Designing a nanobody against IscA from Lentzea

The target is the Fe-S cluster assembly iron-binding protein IscA from Lentzea, possibly one domain of it: MLEISSAAASAIDDLTGAGERAGLRIQITAETDAGAALSAAVTEQSGPDDQLIRASTGAKVFIEPAAALYLTDKVLDVRKDVDGKVQFTFHGKV

The starting nanobody (VHH), numbered sequentially along the chain: QVQLVESGGGLVQAGGSLRLSCAASGSISNYFYMGWYRQAPGKQRELVAAIFRSGNAGYADSVKGRFTLSRDNAKNTVYLQMNSLKPEDTAVYYCNVASEGRYWGQGTQVTVSS

Co-folded model of the target and the binder:
């Protein structure tokens, strides 16, 4: 099961505001020899087969089923780039 | 522009085995993953197994250890070997290919009787 860091949960809350239906949707957009390429985007509507995960903050993450299988042992985290923009990342559990 | 042809479904006794095939026709050289979903009457469709272009495969917990997904890239075909079948595995099984678009087969019925 994908884990959600506290920083990522806070970032999702900031990006979604008070919307009860809003959350972060994760899906596979490509695959390379090094692994799957994933997107993470704010949405008010999940896919029909998405898995729902709630962070401890109540933030919603909707995961396309194939992405969920790919991310079984991963953590959703966040960093800011040089422009201060939020970038969601995935890394292994320790 | 992609057609998916499933085969291998049928009626089988509990504890038995079936092998499903899904052959893709048309151009899918840049697919992200191929796999199998299933839907039992009155239930939501669920992902059973997926194999990524890298060769990594993932399985739903309910089938892990009993089902094995494999791929023949030269034939654009995935195979689902289903062993130790249970009545709970009874469903229509759908092949799925995800690329720039998502493509679905027509479904093949698997019925497991006790």
């Amino acid at each position: 099961m994908l884990e959600i860091s506290s920083a990522a949960a806070s970032a999702i809350d900031d990006l979604t505001g008070a919307g009860e239906r809003a959350g972060l949707r994760i899906q596979i957009t490509a695959e390379t020899d090094a692994g799957a390429a994933l997107s993470a985007a704010v949405t008010e509507q999940s896919g029909p087969d998405d898995q729902l995960i709630r962070a401890s903050t109540g933030a919603k993450v909707f995961i396309e089923p194939a992405a969920a299988l790919y991310l079984t042992d991963k953590v959703l985290d966040v960093r800011k780039d040089v422009d201060g923009k939020v970038q969601f990342t995935f890394h292994g559990k320790v | 522009q992609v057609q998916l042809v499933e085969s291998g479904g049928g009626l089988v006794q509990a504890g038995g085995s079936l092998r499903l095939s899904c052959a893709a026709s048309g151009s899918i050289s840049n697919y992200f993953y191929m796999g199998w979903y299933r839907q039992a009457p009155g239930k939501q469709r669920e992902l059973v197994a997926a194999i990524f272009r890298s060769g990594n495969a993932g399985y739903a917990d309910s089938v892990k250890g009993r089902f094995t997904l494999s791929r023949d890239n030269a034939k654009n075909t995935v195979y689902l070997q289903m062993n130790s079948l249970k009545p709970e595995d009874t469903a229509v099984y759908y092949c799925n290919v995800a690329s720039e678009g998502r493509y679905w087969g027509q479904g093949t019925q698997v019925t497991v009787s006790s």

All structures and binding effects here are model predictions, and experiments might show something different.

Round 1 makes two edits in the binder's CDR2, F52->Y and G58->I. Together they are predicted to destabilize the complex with the target. One adds a hydroxyl to an aromatic ring and the other puts a branched side chain where there was none. Neither the start nor the variant settles into a reliable pose, so contacts cannot explain the difference. The start remains the running best.

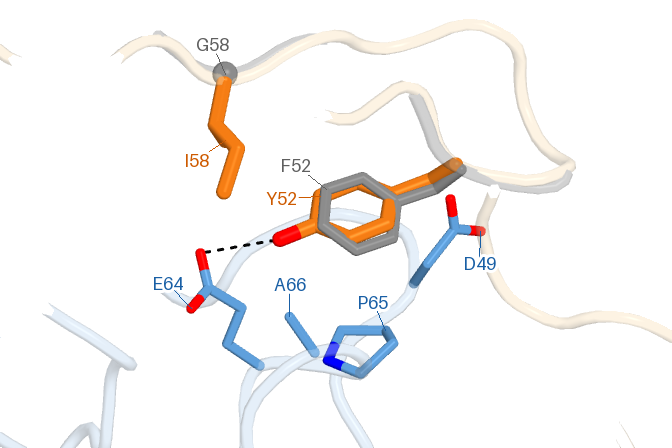
F52->Y and G58->I near target D49, E64, P65 and A66, with the old binder laid onto the new pose, old side chains in gray, new ones in orange and target residues in blue. These views use one predicted model apiece and draw its polar contacts as dashes; the description keeps to bonds found in a majority of the models.

Round 2 tries A98->R in CDR3. The predicted binding outcome, compared with the running best, is a gain. With alanine there is no dependable pose. With arginine there is one, in which R98 forms a salt bridge with target E64 and hydrogen bonds to target Q27 and the backbone of I28. Its long side chain ends in a charged group with several hydrogen-bond donors, which probably anchors the binder by tying a target loop to a target strand. The edit is carried forward.

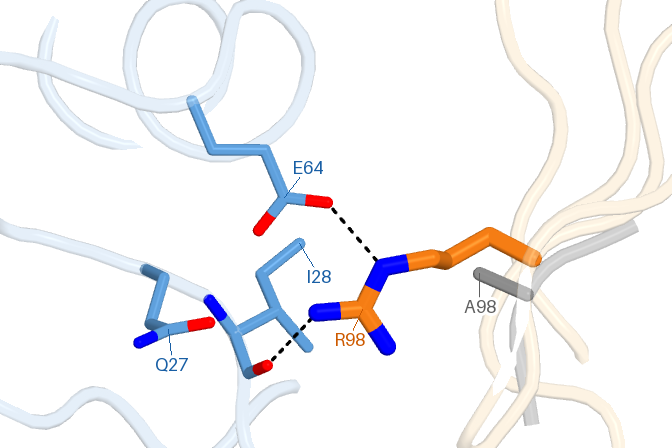
A98->R with target Q27, I28 and E64.

Round 3 tests F52->K, and predicted binding is sharply diminished. In the running best, binder F52 rests against target I28, A66 and Y70, a largely nonpolar surface. With lysine the model no longer places the binder reliably. A flexible, charged chain is likely a poor substitute for a flat hydrophobic ring, and F52 stays.

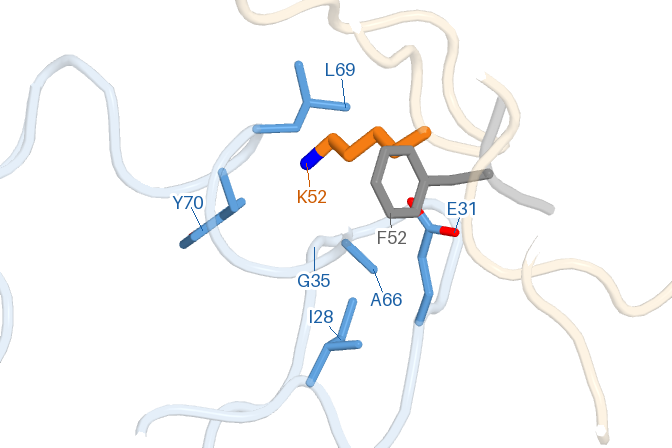
F52->K with target I28, E31, A66, L69 and Y70.

Round 4 combines F52->S and R53->G in CDR2 with R98->Q in CDR3. The computed binding call is a large loss. These edits remove the ring that lies on target I28, A66 and Y70, the arginine that leans on target E31, and the charge that pairs with target E64. No well-defined pose survives. Any of the three could be responsible, and none is kept.

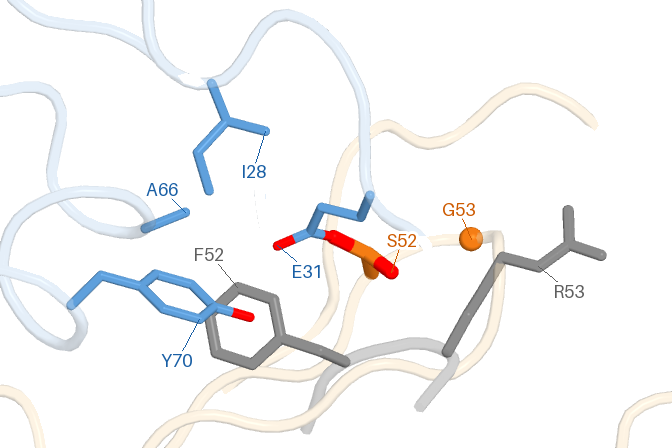
F52->S and R53->G with target I28, E31, A66 and Y70.

Round 5 introduces G58->L in CDR2. With this edit, the target is expected to find the binder a much tighter partner. Glycine only grazes target L69, whereas leucine packs against both L69 and Y70, and covering these helical side chains is the likely source of the gain. Other contacts adjust too. Binder F52 trades target A66 for A36, and binder R53 gains a backbone hydrogen bond to target E31. Binder R102 loses its salt bridge with target D49 and comes near the like charge of target R25, yet the balance is still strongly favorable. L58 joins the running best.

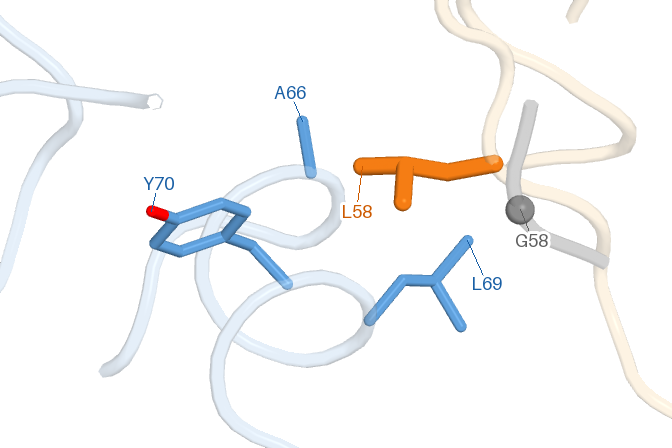
G58->L with target A66, L69 and Y70.

Round 6 makes three CDR2 edits, F52->R, L58->R and Y59->W. They are predicted to destabilize the complex severely. Beforehand, F52 sits on target I28, E31 and A36, L58 covers L69 and Y70, and Y59 just brushes L69. Afterwards the binder has no trustworthy placement. Charging two hydrophobic contact points is a plausible cause, though the bulky tryptophan may contribute. The set is dropped.

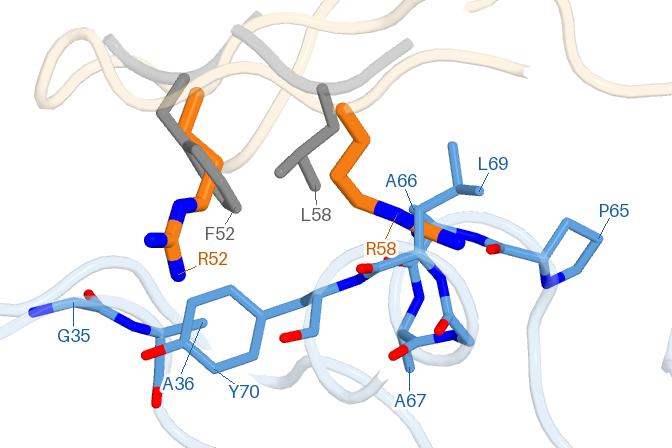
F52->R and L58->R, with the variant laid onto the earlier design's pose, near target G35, A36, P65, A66, L69 and Y70.

Round 7 tries F52->L. Against the running best, the modelled binding outcome is a loss. Leucine keeps the contact with target E31 but gives up those that phenylalanine makes with I28 and A36. Hydrophobic character alone seems insufficient at this position, where the ring's breadth probably matters. F52 is retained.

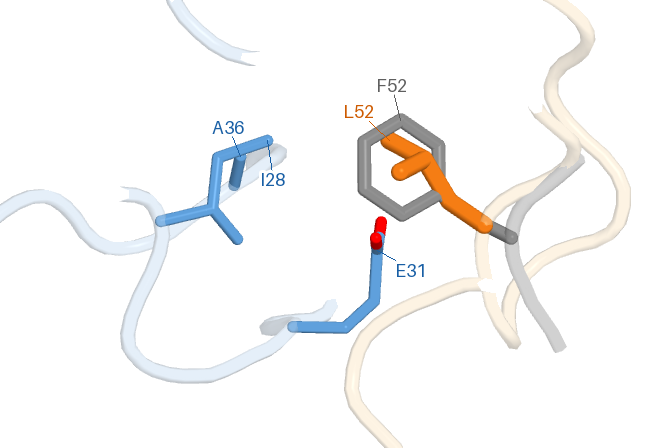
F52->L with target I28, E31 and A36.

Round 8 tests Y59->S in CDR2, and computed binding falls steeply. Tyrosine and serine both make only glancing contact with target L69, so the contacts do not explain the result. The tyrosine may support the binder's own structure beside L58, but that is conjecture. Y59 stays.

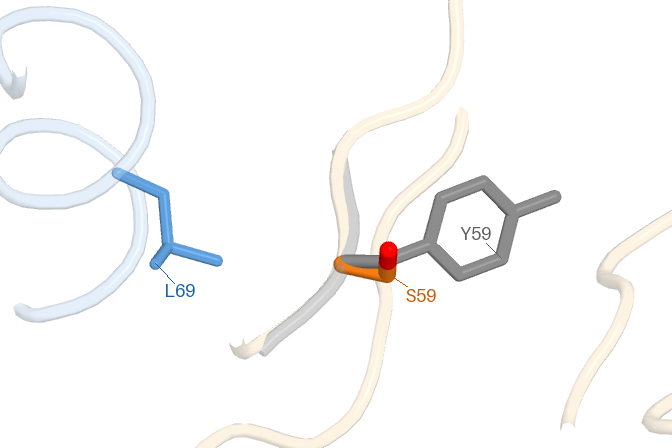
Y59->S with target L69.

Round 9 pairs F32->L in CDR1 with G101->E in CDR3. The predicted binding call is a gain. L32 lies along the same target strand residues as the phenylalanine, I28, T29 and A30, and position 101 has no lasting target contact in either form. Binder N56 gains a hydrogen bond to target E31. Meanwhile binder Y33 leaves target I28, F52 leaves A36, and R53 loses its backbone hydrogen bond to E31. The smaller leucine may let the loops settle differently against the strand, but neither edit can be credited alone. Both are carried forward.

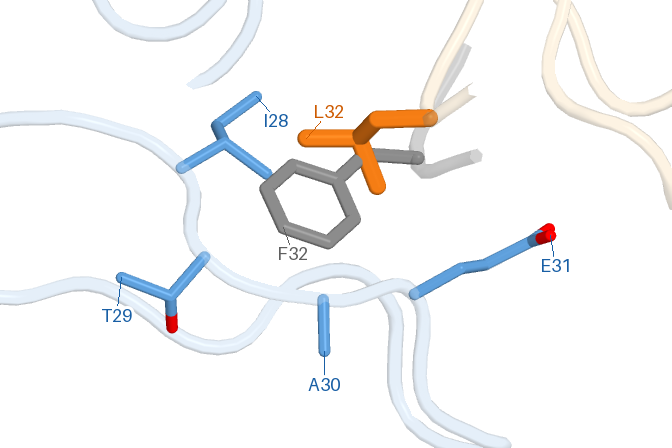
F32->L with target I28, T29, A30 and E31.

Round 10 brings in N30->K in CDR1 and A57->I in CDR2. With both, the binder is expected to be a looser partner for the target. Neither position holds a steady target contact before or after, so the effect looks indirect. Binder L32 loses its packing on target T29, Y33 loses its packing on E64, and R102 approaches the positive target R25. A new backbone hydrogen bond between binder S54 and target E31 apparently does not compensate. The pair is set aside.

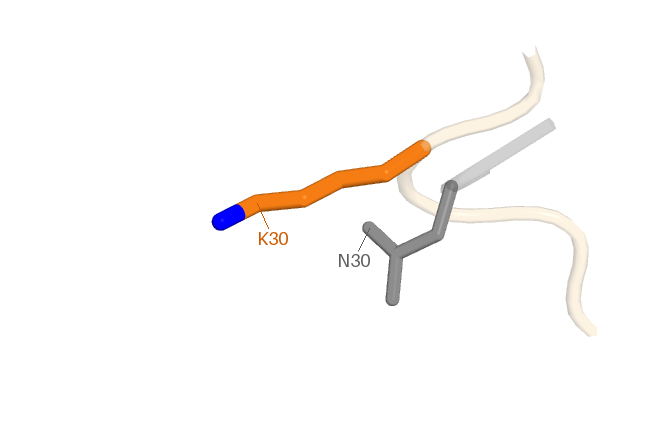
N30->K, with no target residue close enough to be drawn.

Round 11 tries F52->I, which is predicted to destabilize the complex greatly. Phenylalanine spans target I28 and E31, while the isoleucine variant has no reliable pose. Like leucine, isoleucine lacks the flat ring, and its branching next to the backbone may make the fit harder still. The running best is unchanged.

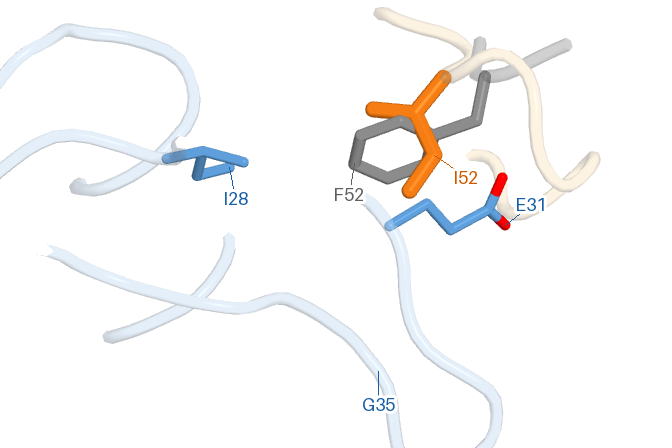
F52->I, with the variant laid onto the earlier design's pose, near target I28, E31 and G35.

Round 12 tests L58->F. Relative to the running best, the computed binding outcome is a loss. The ring keeps leucine's contacts with target L69 and Y70 and adds A66, but binder Y33 no longer packs against target E64. Touching more of the helix does not guarantee a better fit, and the larger, stiffer side chain may disturb how the neighboring residues sit. L58 stays.

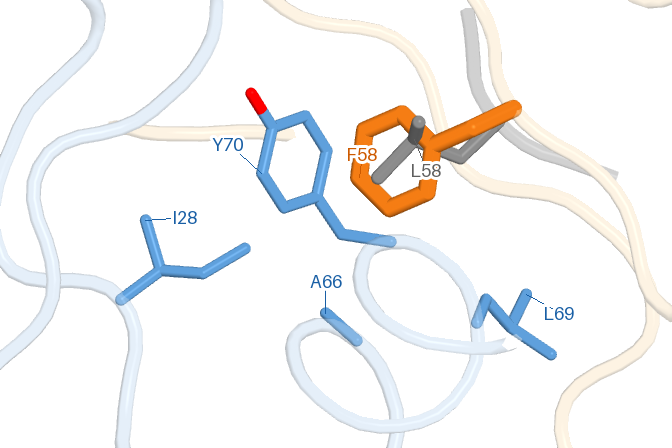
L58->F with target I28, A66, L69 and Y70.

Round 13 makes the CDR2 edit S54->D, and modelled binding is strongly diminished. The serine hydrogen bonds to target E31. Aspartate manages a backbone hydrogen bond but puts its negative charge beside that glutamate, and binder N56 loses its own bond to E31. Repulsion is the likely explanation, helped perhaps by binder R102 nearing target R25. Regained packing of Y33 on target I28 and F52 on A36 does not offset it, and the edit is discarded.

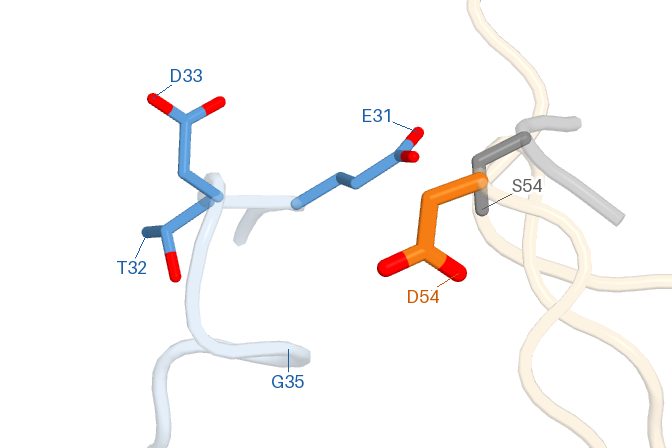
S54->D with target E31, T32, D33 and G35.

Round 14 tries L58->S. The predicted binding call is a heavy loss. Serine still touches target L69 but no longer reaches Y70, and binder Y33 again loses its packing on target E64. As with the original glycine, a small residue seems to leave too much of the hydrophobic helix uncovered. Leucine is kept.

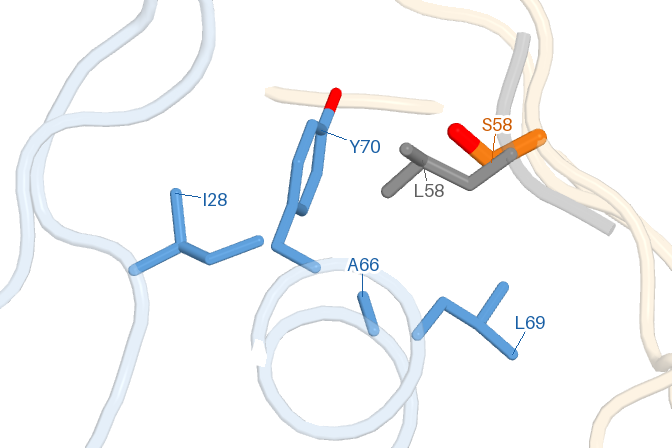
L58->S with target I28, A66, L69 and Y70.

Round 15 combines L58->F with Y59->L. The target is expected to find this variant a far looser partner. F58 covers target L69 and Y70 as leucine does, L59 skims L69 as tyrosine does, and binder Y33's packing on target E64 is lost. The drop exceeds that for L58->F alone, which suggests that replacing Y59 adds a cost, in line with round 8. The contacts do not show why. Neither edit is kept.

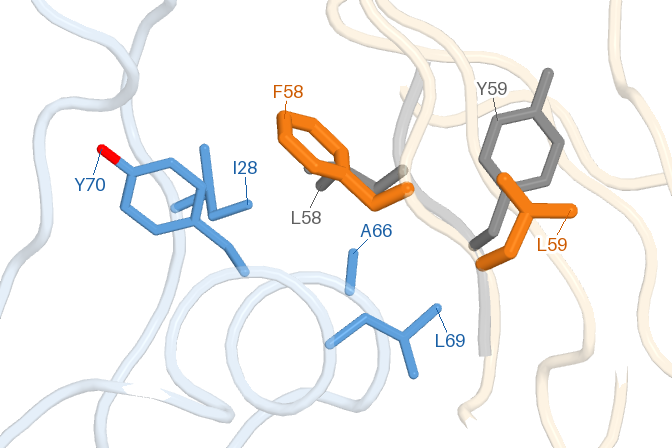
L58->F and Y59->L with target I28, A66, L69 and Y70.

Round 16 pairs L58->I with R98->K, and the two are predicted to destabilize the complex. I58 packs against target A66 as well as L69 and Y70. Binder F52 picks up Y70, while Y33 loses its packing on E64. The clearest change is at position 98, where lysine hardly reaches target E64 and makes neither arginine's salt bridge nor its hydrogen bond to the I28 backbone. This suggests that a positive charge needs arginine's reach and shape here, although the isoleucine may share the blame. Both edits are dropped.

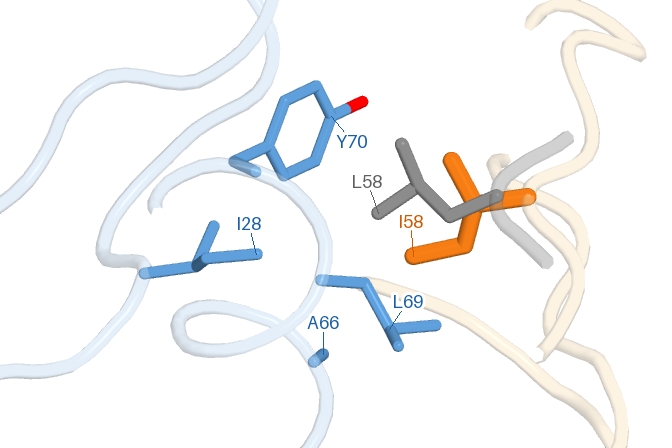
L58->I with target I28, A66, L69 and Y70.

Round 17 makes three CDR1 edits, N30->K, Y33->I and M34->A. Compared with the running best, the predicted binding outcome is a gain. Y33 hydrogen bonds to target E64 and packs against E64 and A66, whereas I33 gives these up and packs on target I28. Positions 30 and 34 have no persistent target contact before or after. A snug aliphatic contact with I28 may be worth more than the tyrosine's interactions, but no variant isolates it. N30->K also appears in the losing pair of round 10, so its own effect is unresolved. All three are carried forward.

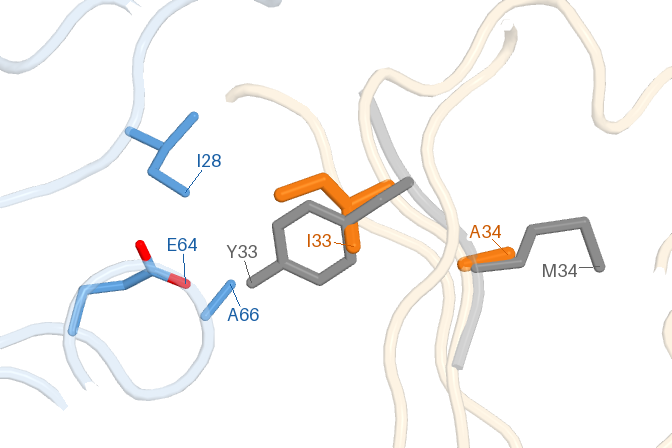
Y33->I and M34->A with target I28, E64 and A66.

Round 18 tests F52->Y by itself, and predicted binding is greatly diminished. Tyrosine contacts target I28 and E31 just as phenylalanine does, but the pose shifts and binder framework residue Y37 loses its packing on target D49. The added hydroxyl may be hard to accommodate without moving the whole binder. F52 is retained.

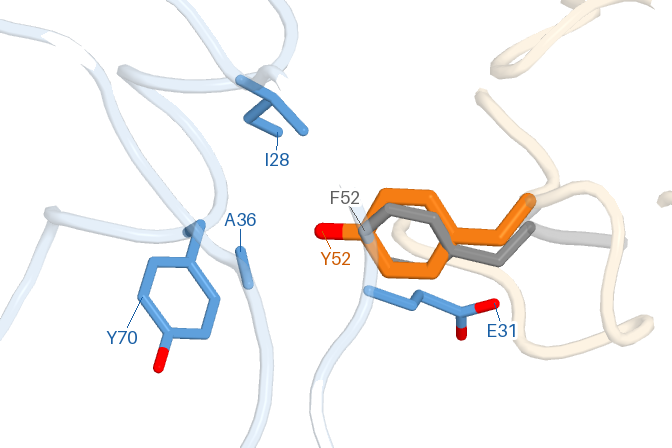
F52->Y with target I28, E31, A36 and Y70.

The best design overall is the one from round 17, carrying N30->K, F32->L, Y33->I, M34->A, G58->L, A98->R and G101->E. It has a confidently modelled interface and is predicted to bind far better than the start.

Its sequence is: QVQLVESGGGLVQAGGSLRLSCAASGSISKYLIAGWYRQAPGKQRELVAAIFRSGNALYADSVKGRFTLSRDNAKNTVYLQMNSLKPEDTAVYYCNVRSEERYWGQGTQVTVSS

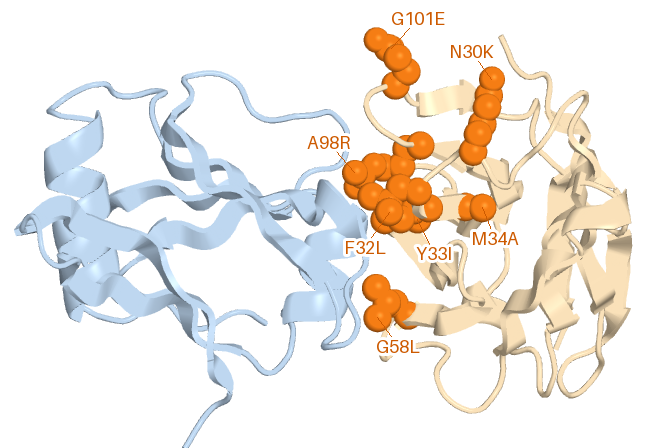
The whole final complex, with the target in pale blue, the binder in pale orange and the side chains that differ from the start as orange spheres.

The predictions favor a binder that covers two largely nonpolar areas of this target. On the strand from I28 to E31, the binder places L32, I33 and F52. Phenylalanine is preferred at 52 over every alternative tried, while the aliphatic residues at 32 and 33 are supported only as parts of combined edits. On the helix, binder L58 covers target L69 and Y70, and framework L47 covers P65, A66 and L69. Position 58 favors a medium-sized hydrophobic side chain, with leucine ahead of glycine, serine and phenylalanine.

Around these areas, the predictions favor partners for the target's acidic residues. Arginine at binder 98 links target E64 to the I28 backbone, and the neutral donors S54 and N56 hydrogen bond to target E31. Binder R45 and R102 form salt bridges with target D49, and Y37 packs on D49 and P65, though none of these three was varied. The models argue against a charge, a hydroxyl or the loss of the ring at 52, a very small residue at 58, and a negative charge at 54. They also disfavor the variants that shorten R98 or replace Y59, even though that tyrosine makes so little contact with the target.